Side-chain substitutions at a nanobody interface with a trigger factor domain

A helical glutamate, hydrogen-bonded to the backbone of the binder's CDR3 loop, marked the site studied on the trigger factor C-terminal domain-containing protein of Candidatus Sungbacteria. The binder was a nanobody of 124 residues. All structures and outcomes described here were computed, and binding was never measured.

Target sequence: MDIAKITDAFRTNIIEELGLEILPDEQKLRLLDKMASLAETRLMIRVGEKLSEAERAEFSNLMTEGDSEKIFAWLAGHGINVEEWLLEEVARLKSELQEQAKAVD

Starting nanobody: QVQLQQSGGGLVQAGGSLRLSCAASGRTSDIKGMGWFRQAPGKEREFVGGINVSSGNPTYADSVRGRFTISRDDAKATVYLQMNSLKPEDTAVYYCATSSSWLFFKGGDGVGIWGQGTQVTVSS

Modelled complex:
């Protein structure tokens, strides 16, 4: 699994899908940082939903070690492809923001 | 909001050592990853090493493992990069970086804040 490809796709999809090209670069970075934090939180929820208690204990040890390439590879072996999941989460976020915009109007 | 101030760097002979520092100020409680990337002339910016703030465990790129050490002074919100046994291929601009996500930090595109950069030049 290529970490650089995943993170590049993440940035590209967020900027293009949410129409953020016009933001100043510093604002883009802060928004991408917040989106990365949200994606990580939602990934943890997915892990909790899909994996057994024993598997979650293994995952917790991997998270403590902190090698993201090992973590993503382990998740793929347990049915969680982070690249595919991330694309789905960006689409979901876009839909949520569009619905919130309608509700404010 | 976080601001990063880098210091250190310079010119050194191969086999020598340098220490870089990066001081974070502002709202630092949201930082989950902190570390360094580097960019050599004509190359893409690459991960050097970082600290998972939650665990305190460092992770390093293979090219620097065993030669570089990252340490943290939590009281000053400062991270240090000790670079030993420097080689000409370590020549690059070194950027301190922080992120609110450790999992996406290493790829670089999950970085929210970059330092100004400091030049490290290793002569043969």
């Amino acid at each position: 699994m290529d970490i650089a490809k995943i993170t590049d796709a993440f940035r590209t999809n967020i900027i293009e899908e949410l129409g953020l090209e016009i933001l100043p670069d510093e604002q883009k970075l802060r928004l991408l940082d917040k989106m990365a934090s949200l994606a990580e939180t939602r990934l943890m929820i997915r892990v909790g939903e899909k994996l057994s208690e024993a598997e979650r204990a293994e995952f917790s040890n991997l998270m403590t070690e902190g090698d993201s390439e090992k973590i993503f590879a382990w998740l793929a072996g347990h049915g969680i492809n982070v690249e595919e999941w991330l694309l789905e989460e960006v689409a979901r976020l876009k839909s949520e923001l569009q619905e919130q915009a309608k509700a404010v109007d | 909001q976080v601001q990063l101030q880098q210091s250190g760097g310079g010119l050194v002979q191969a086999g020598g050592s340098l220490r870089l520092s990066c001081a974070a100020s502002g709202r630092t409680s949201d930082i989950k990853g902190m570390g360094w990337f580097r960019q050599a002339p004509g190359k893409e910016r690459e991960f050097v090493g970082g600290i998972n703030v939650s665990s305190g465990n460092p992770t390093y790129a293979d090219s620097v493992r065993g030669r570089f050490t990252i340490s943290r002074d939590d009281a000053k919100a400062t991270v240090y990069l000790q670079m030993n046994s420097l080689k000409p291929e370590d020549t690059a601009v070194y950027y301190c970086a922080t992120s609110s996500s450790w999992l996406f930090f290493k790829g670089g595109d999950g970085v929210g804040i970059w330092g100004q950069g400091t030049q490290v030049t290793v002569s043969s």

Residues are numbered sequentially along each chain, not by an antibody scheme. In the starting model, that glutamate, E40, bonded to the backbone of binder W102 and L103. Binder L103 and F104 lay against a largely nonpolar surface that included target I71, F72 and L86, while binder S99 and S100 bonded to target D33. Salt bridges joined binder K106 and D109 to target E69 and R11, respectively, and CDR2 engaged the target backbone at M63 and T64. Each round altered the best design up to that point, termed the current lead.

Round 1. Bearing the S101I substitution, the binder was predicted to bind far less strongly than the starting design. This CDR3 serine had rested on target A36 and hydrogen-bonded to E40, whereas the variant could not be placed reliably. Isoleucine removes the hydroxyl and adds a branch next to the backbone, either of which may have been costly beside a carboxylate.

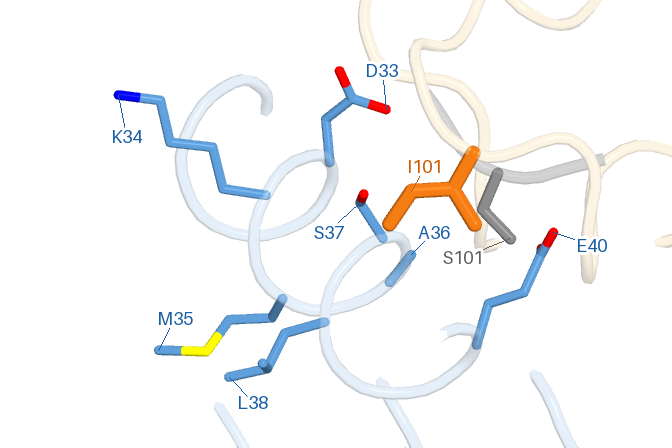
S101I near target D33, A36, S37 and E40, with the old side chain in gray, the new one in orange and target residues in blue. Dashes in these pictures mark polar contacts in a single prediction; the discussion ignores those that don't recur across predictions.

Round 2. S101N and I113R were evaluated together, and this binder was predicted to bind more strongly than the current lead. N101 gave up the serine's hydrogen bond but lay against target A36 and E40. Further along CDR3, I113 had lacked a stable partner, and R113 formed a salt bridge with target E26. The backbone of binder S100 also gained a bond to target S37, while binder S99 lost its bond to target D33. Neither substitution could be credited alone, and both were carried forward.

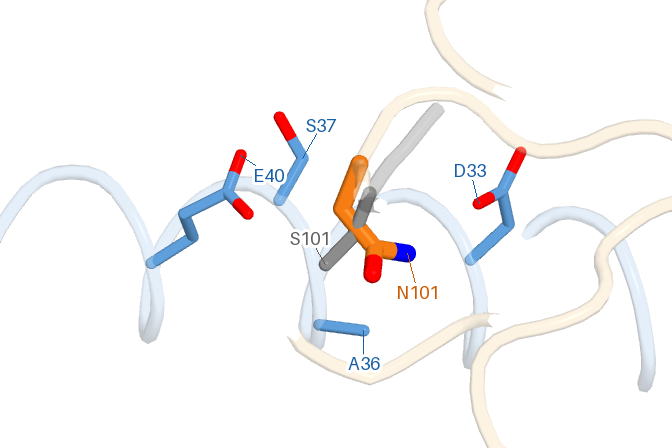
S101N with target D33, A36, S37 and E40.

Round 3. The G107Y variant showed greatly reduced predicted binding to the target. The CDR3 glycine had only grazed target A4, and with tyrosine no dependable complex emerged. The loop, as it then stood, may have been unable to accommodate a large ring in place of a flexible residue with no side chain.

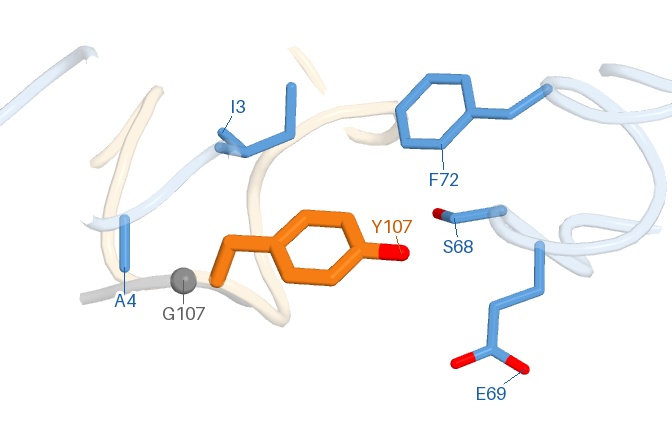
G107Y with target I3, A4, S68, E69 and F72.

Round 4. W102R in the binder, when compared with the current lead, produced much looser modelled binding. The tryptophan had covered target loop residue G66 and bonded to its backbone, while its own backbone engaged target E40. The arginine variant had no well-defined placement, suggesting that a flexible cation could not stand in for the flat indole, even near an acidic residue.

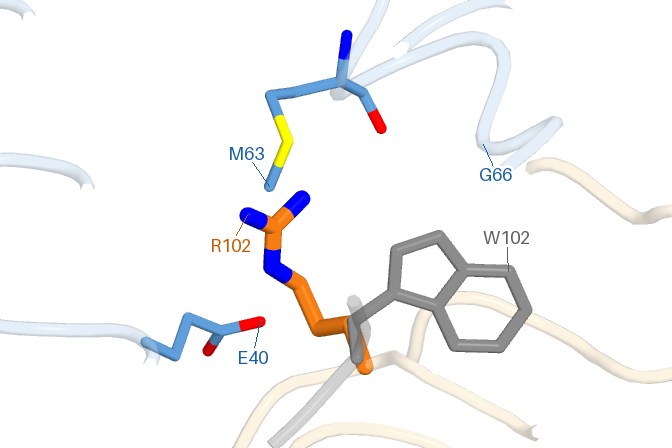
W102R with target E40, M63 and G66.

Round 5. The binder carrying N101Y fell far short of the current lead in predicted binding. Asparagine had fitted against target A36 and E40, but the tyrosine variant found no convincing position. Taken with the isoleucine result, this implied that the space against the target helix suited a small polar side chain.

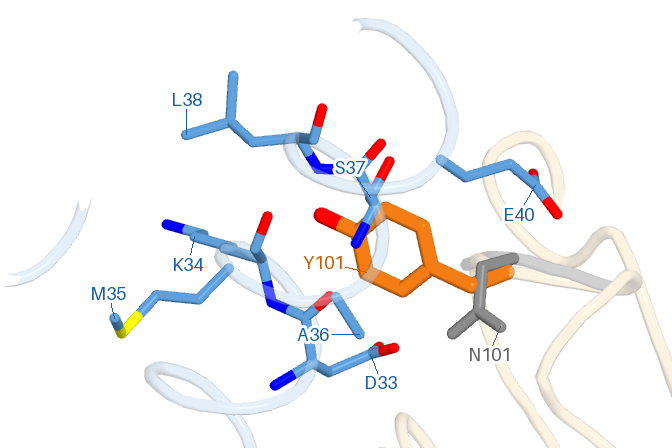
N101Y beside target D33, A36, S37 and E40.

Round 6. Bearing the G110L substitution, the binder was predicted to bind the target more strongly. Glycine at this CDR3 position had merely skimmed target D33 and A36, whereas leucine reached T7, F10, R11, L32 and A36. It probably filled a largely nonpolar hollow between helices. Binder S99 regained its bond to target D33, although binder N101 lost its packing against target E40, as did binder F104 against target A36 and A39. G110L joined the current lead.

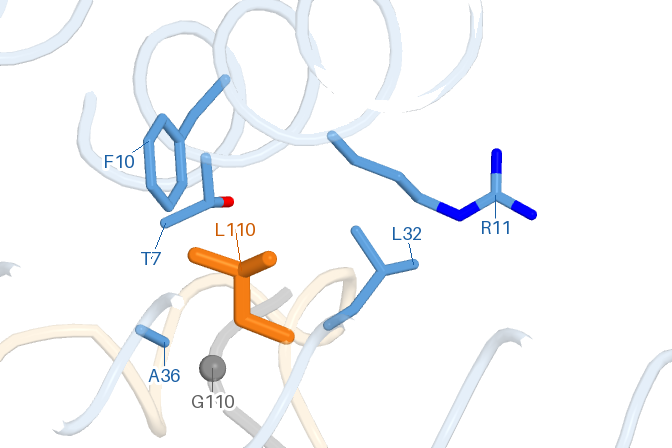
G110L among target T7, F10, R11, L32 and A36.

Round 7. K32R was evaluated next, and this binder was expected to bind about as strongly as the current lead. The CDR1 lysine had made marginal contact with target E40, and arginine made none that persisted. Elsewhere, binder R113 came near the like charge of target R30, and binder K106 lost contact with target I3. Exchanging cations at the periphery apparently mattered little, and lysine was retained.

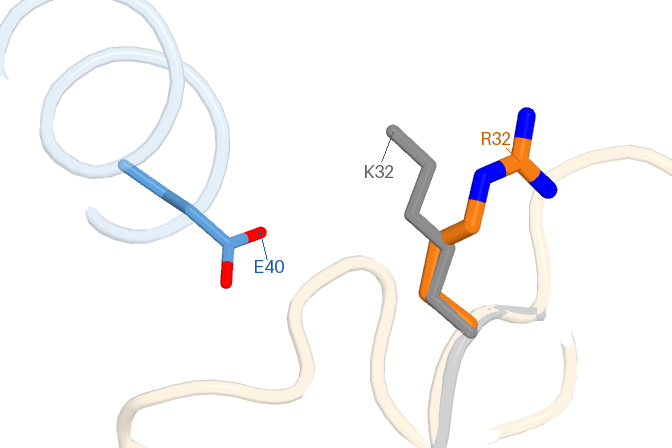
K32R with target E40.

Round 8. The variant combining S100N and L110M showed sharply reduced computed binding. Binder S100 had bonded to target D33 through its side chain and to D33 and S37 through its backbone, while binder L110 had occupied the hollow by target F10. No reliable arrangement was obtained for the variant. Asparagine may have disturbed the short-range polar bonds, or flexible methionine may have fitted poorly, but the effects could not be separated.

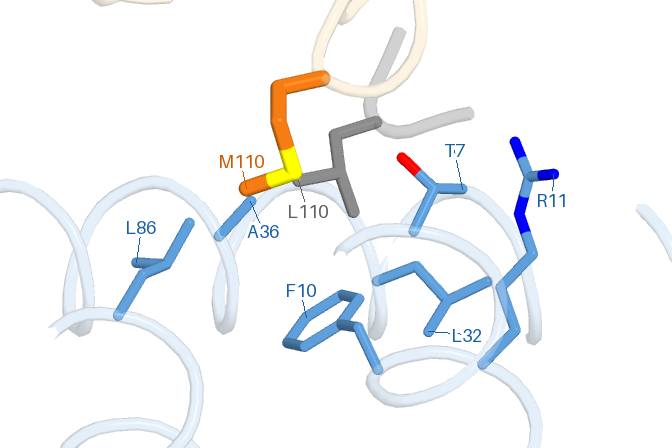
L110M with target T7, F10, R11, L32, A36 and L86.

Round 9. G107Y in the binder, when compared with the current lead, produced much tighter predicted binding. Glycine had only brushed target I3, A4 and T7, whereas tyrosine lay against I3, S68 and F72, plausibly burying more nonpolar surface. Binder N101 gained a backbone bond to target D33 and contact with S37, binder F104 traded target T7 and E40 for A36, and binder S99 again released target D33. The same substitution had fared badly in round 3, and the two backgrounds differed only by G110L. Leucine may therefore have anchored the loop so that the ring could settle. G107Y was carried forward.

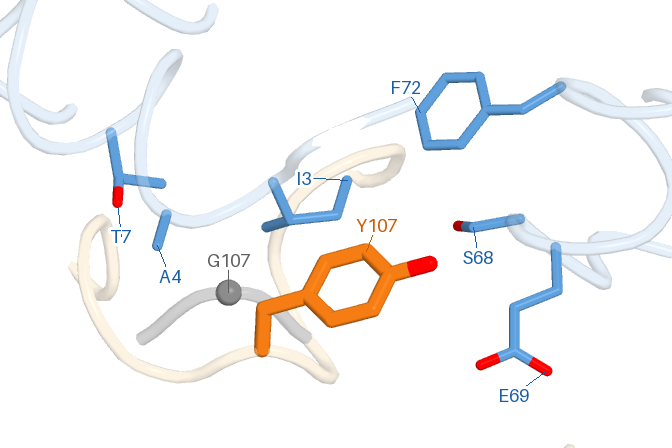
G107Y with target I3, A4, T7, S68, E69 and F72.

Round 10. The binder carrying F104Y greatly underperformed the current lead in modelled binding. This CDR3 phenylalanine had sat against target A36 and L86, and adding a hydroxyl left the complex poorly defined. A polar group is costly to bury without a partner, which may explain why so small a change was not tolerated.

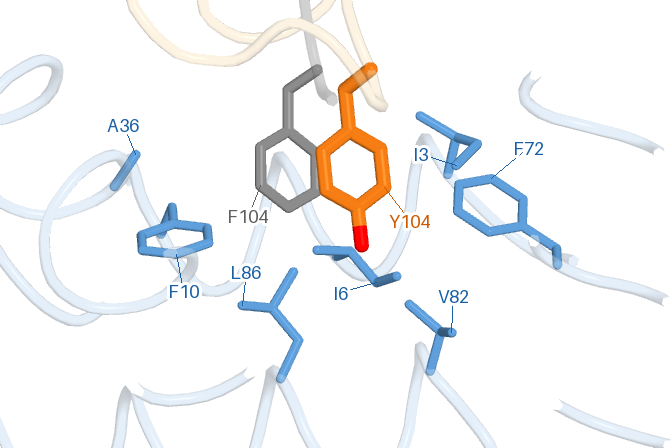
F104Y among target I3, I6, F10, A36, F72 and L86.

Round 11. Bearing the W102K substitution, the binder was predicted to bind far less strongly. Tryptophan had still bridged target E40 and G66, and the lysine variant gave no trustworthy placement. As with arginine, positive charge seemed a poor exchange for a ring that could both cover the target loop and donate a hydrogen bond to it.

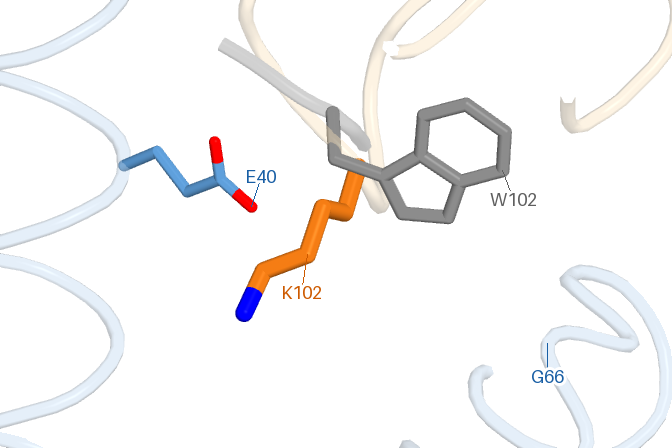
W102K with target E40 and G66.

Round 12. L110V was evaluated, and this binder was predicted to bind much more weakly than the current lead. Leucine had by then been touching target T7, F10 and A36; valine kept F10 and A36 and met L32, but lost T7. Target D33 lost its bond to the backbone of binder N101 and recovered the one to S99. The shorter, β-branched side chain may have seated the loop differently, though these modest changes did not fully explain so large a loss.

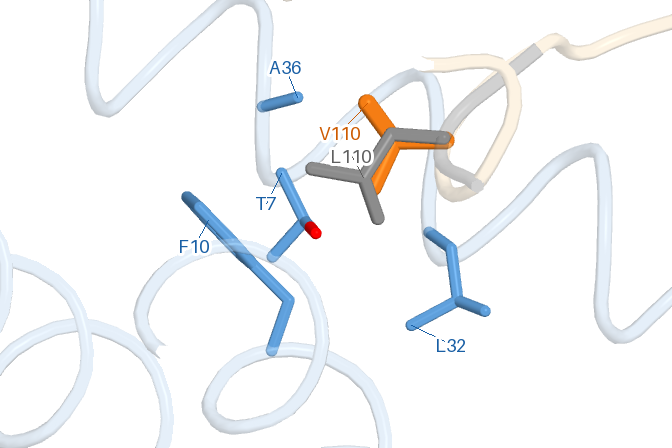
L110V with target T7, F10, L32 and A36.

Round 13. The N57K variant showed essentially unchanged predicted binding. The CDR2 asparagine had hydrogen-bonded to the backbone of target T64, whereas lysine only skirted T64 and E65. Binder L103 also lost contact with target M63. These interactions appeared dispensable, but the substitution offered no advantage and was not kept.

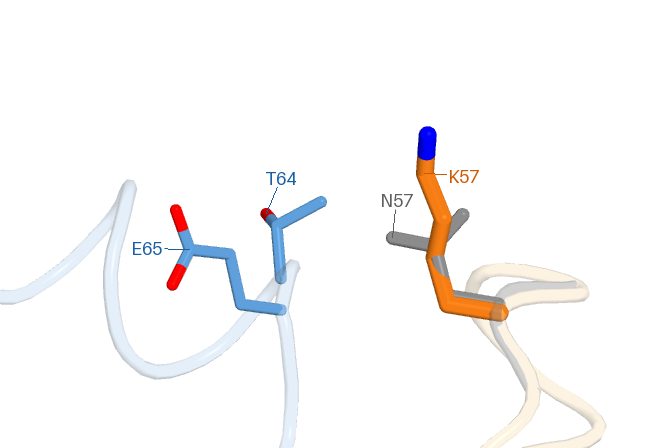
N57K with target T64 and E65.

Round 14. F104Y with D109S, when compared with the current lead, produced far looser computed binding. Binder F104 had contacted target A36 and L86, and binder D109 had both touched and hydrogen-bonded to target T7. The variant's position on the target was uncertain. Because F104Y alone had been similarly damaging, the result said little about serine at position 109.

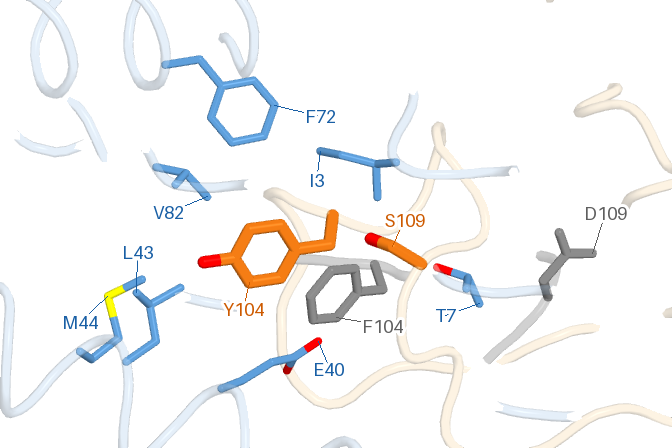
F104Y and D109S with target I3, T7, E40, L43, M44 and F72.

Round 15. The binder carrying G112Q trailed the current lead by a wide margin in predicted binding. This CDR3 glycine had made light contact with target L29, R30 and D33, and the glutamine variant adopted no clear binding mode. The loop may have passed too close to the helix to admit a long side chain.

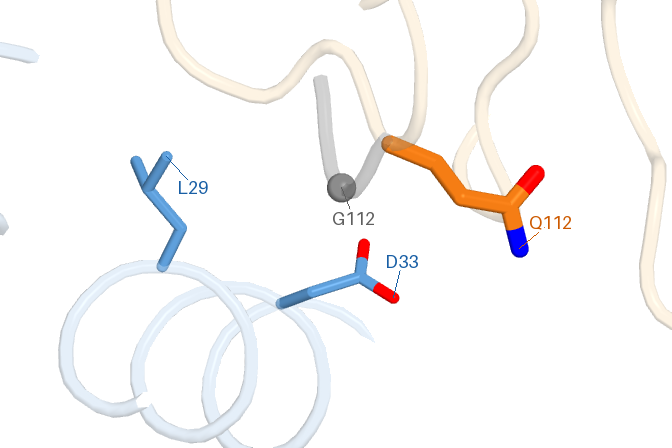
G112Q with target L29 and D33.

Round 16. Bearing the F104L and L110F substitutions, the binder was expected to bind far less strongly. The pair swapped the side chains that had met target A36 and L86 from position 104 and target T7, F10 and A36 from position 110. No credible complex resulted, although the composition was unchanged. Shape thus seemed to matter beyond hydrophobicity, with either substitution or both responsible.

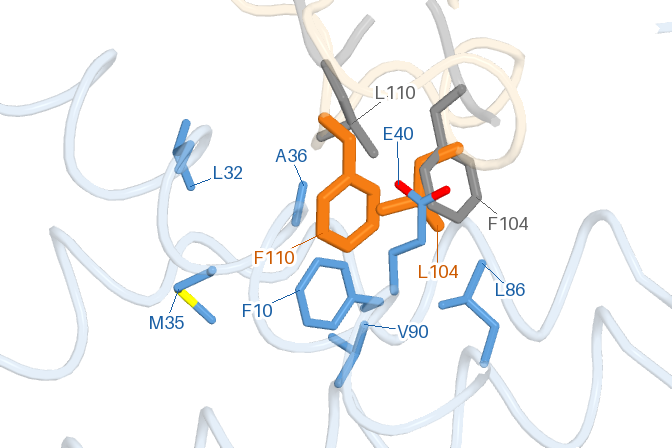
F104L and L110F with target F10, L32, A36, E40 and L86.

Round 17. The variant with N101K and L110Y showed greatly reduced modelled binding. Binder N101 had bonded to target D33 and rested on A36 and S37, with binder L110 nearby against target T7, F10 and A36. The variant could not be positioned with confidence. Both replacements were larger, so crowding was plausible, but it could not be assigned to either one.

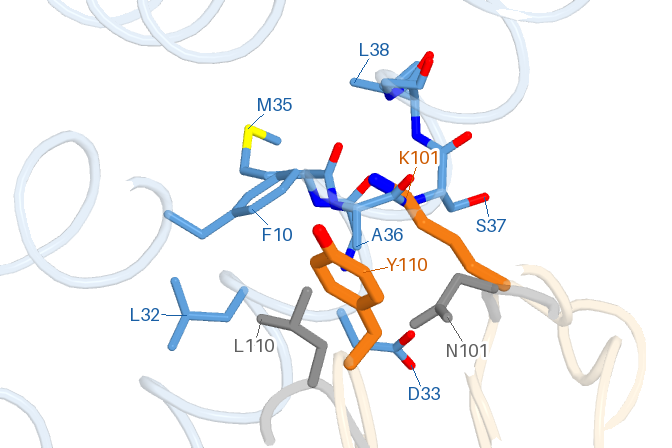
N101K and L110Y with target F10, L32, D33, A36 and S37.

Round 18. G112V in the binder, set against the current lead, produced much looser predicted binding. Glycine's glancing approach to target L29, R30 and D33 gave way to an ill-defined complex. Since polar glutamine and nonpolar valine fared alike, the position probably depended on glycine's small size or backbone freedom.

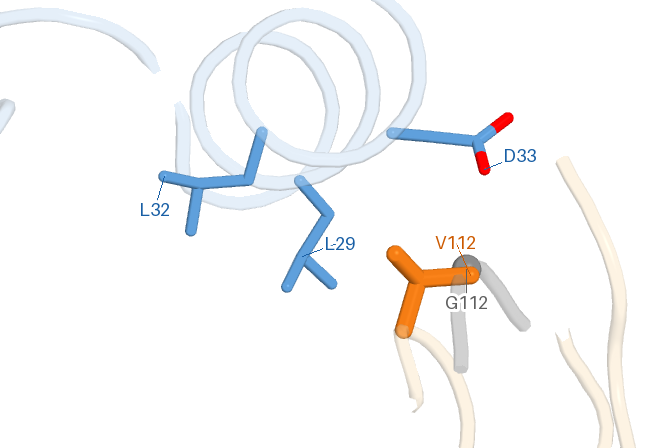
G112V with target L29, L32 and D33.

Round 19. The binder carrying G33A roughly matched the current lead in predicted binding. Neither glycine nor alanine at this CDR1 position made lasting contact with the target. The added methyl group was apparently tolerated without contributing, and it was not adopted.

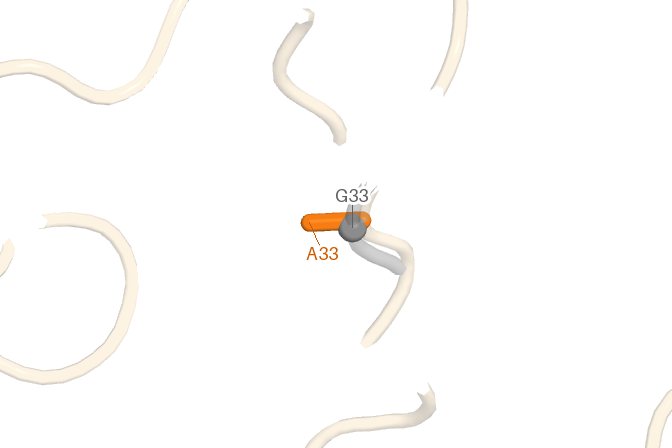
G33A in the binder, with no target residue near enough to be drawn.

The best design overall was that of round 9, which carried S101N, G107Y, G110L and I113R. It was predicted to bind far better than the starting nanobody, and its interface was modelled with confidence.

Final nanobody: QVQLQQSGGGLVQAGGSLRLSCAASGRTSDIKGMGWFRQAPGKEREFVGGINVSSGNPTYADSVRGRFTISRDDAKATVYLQMNSLKPEDTAVYYCATSSNWLFFKYGDLVGRWGQGTQVTVSS

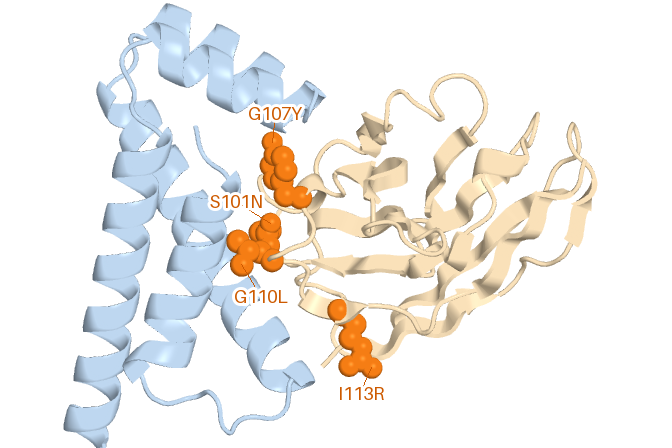
The final complex, with the target in pale blue, the binder in pale orange and the side chains that differ from the start as orange spheres.

Taken together, the predictions favored a binder whose CDR3 paired compact polar residues with closely fitted hydrophobic ones. Serine at position 100 and asparagine at 101 served target D33 and S37, while the backbone at 102 and 103 engaged target E40. Tryptophan was preferred at 102, over target G66, and phenylalanine at 104, against target A36 and L86. Leucine at 110 suited the hollow by target T7 and F10, and tyrosine at 107, on target I3 and F72, helped only once that leucine was present. Arginine at 113 complemented target E26, although its benefit was never isolated. Binder L103 and K106 supplied nonpolar packing and a salt bridge, but were not varied.

The predictions disfavored bulky or β-branched residues at 101, cations at 102, a hydroxyl on the ring at 104, valine at 110, and glutamine or valine in place of glycine at 112. Methionine and aromatic residues at 110 appeared only in unsuccessful pairs and remained suspect. The substitutions tried in CDR1 and CDR2 made little difference, so predicted binding depended chiefly on the size and shape of the CDR3 side chains and on how they fitted together.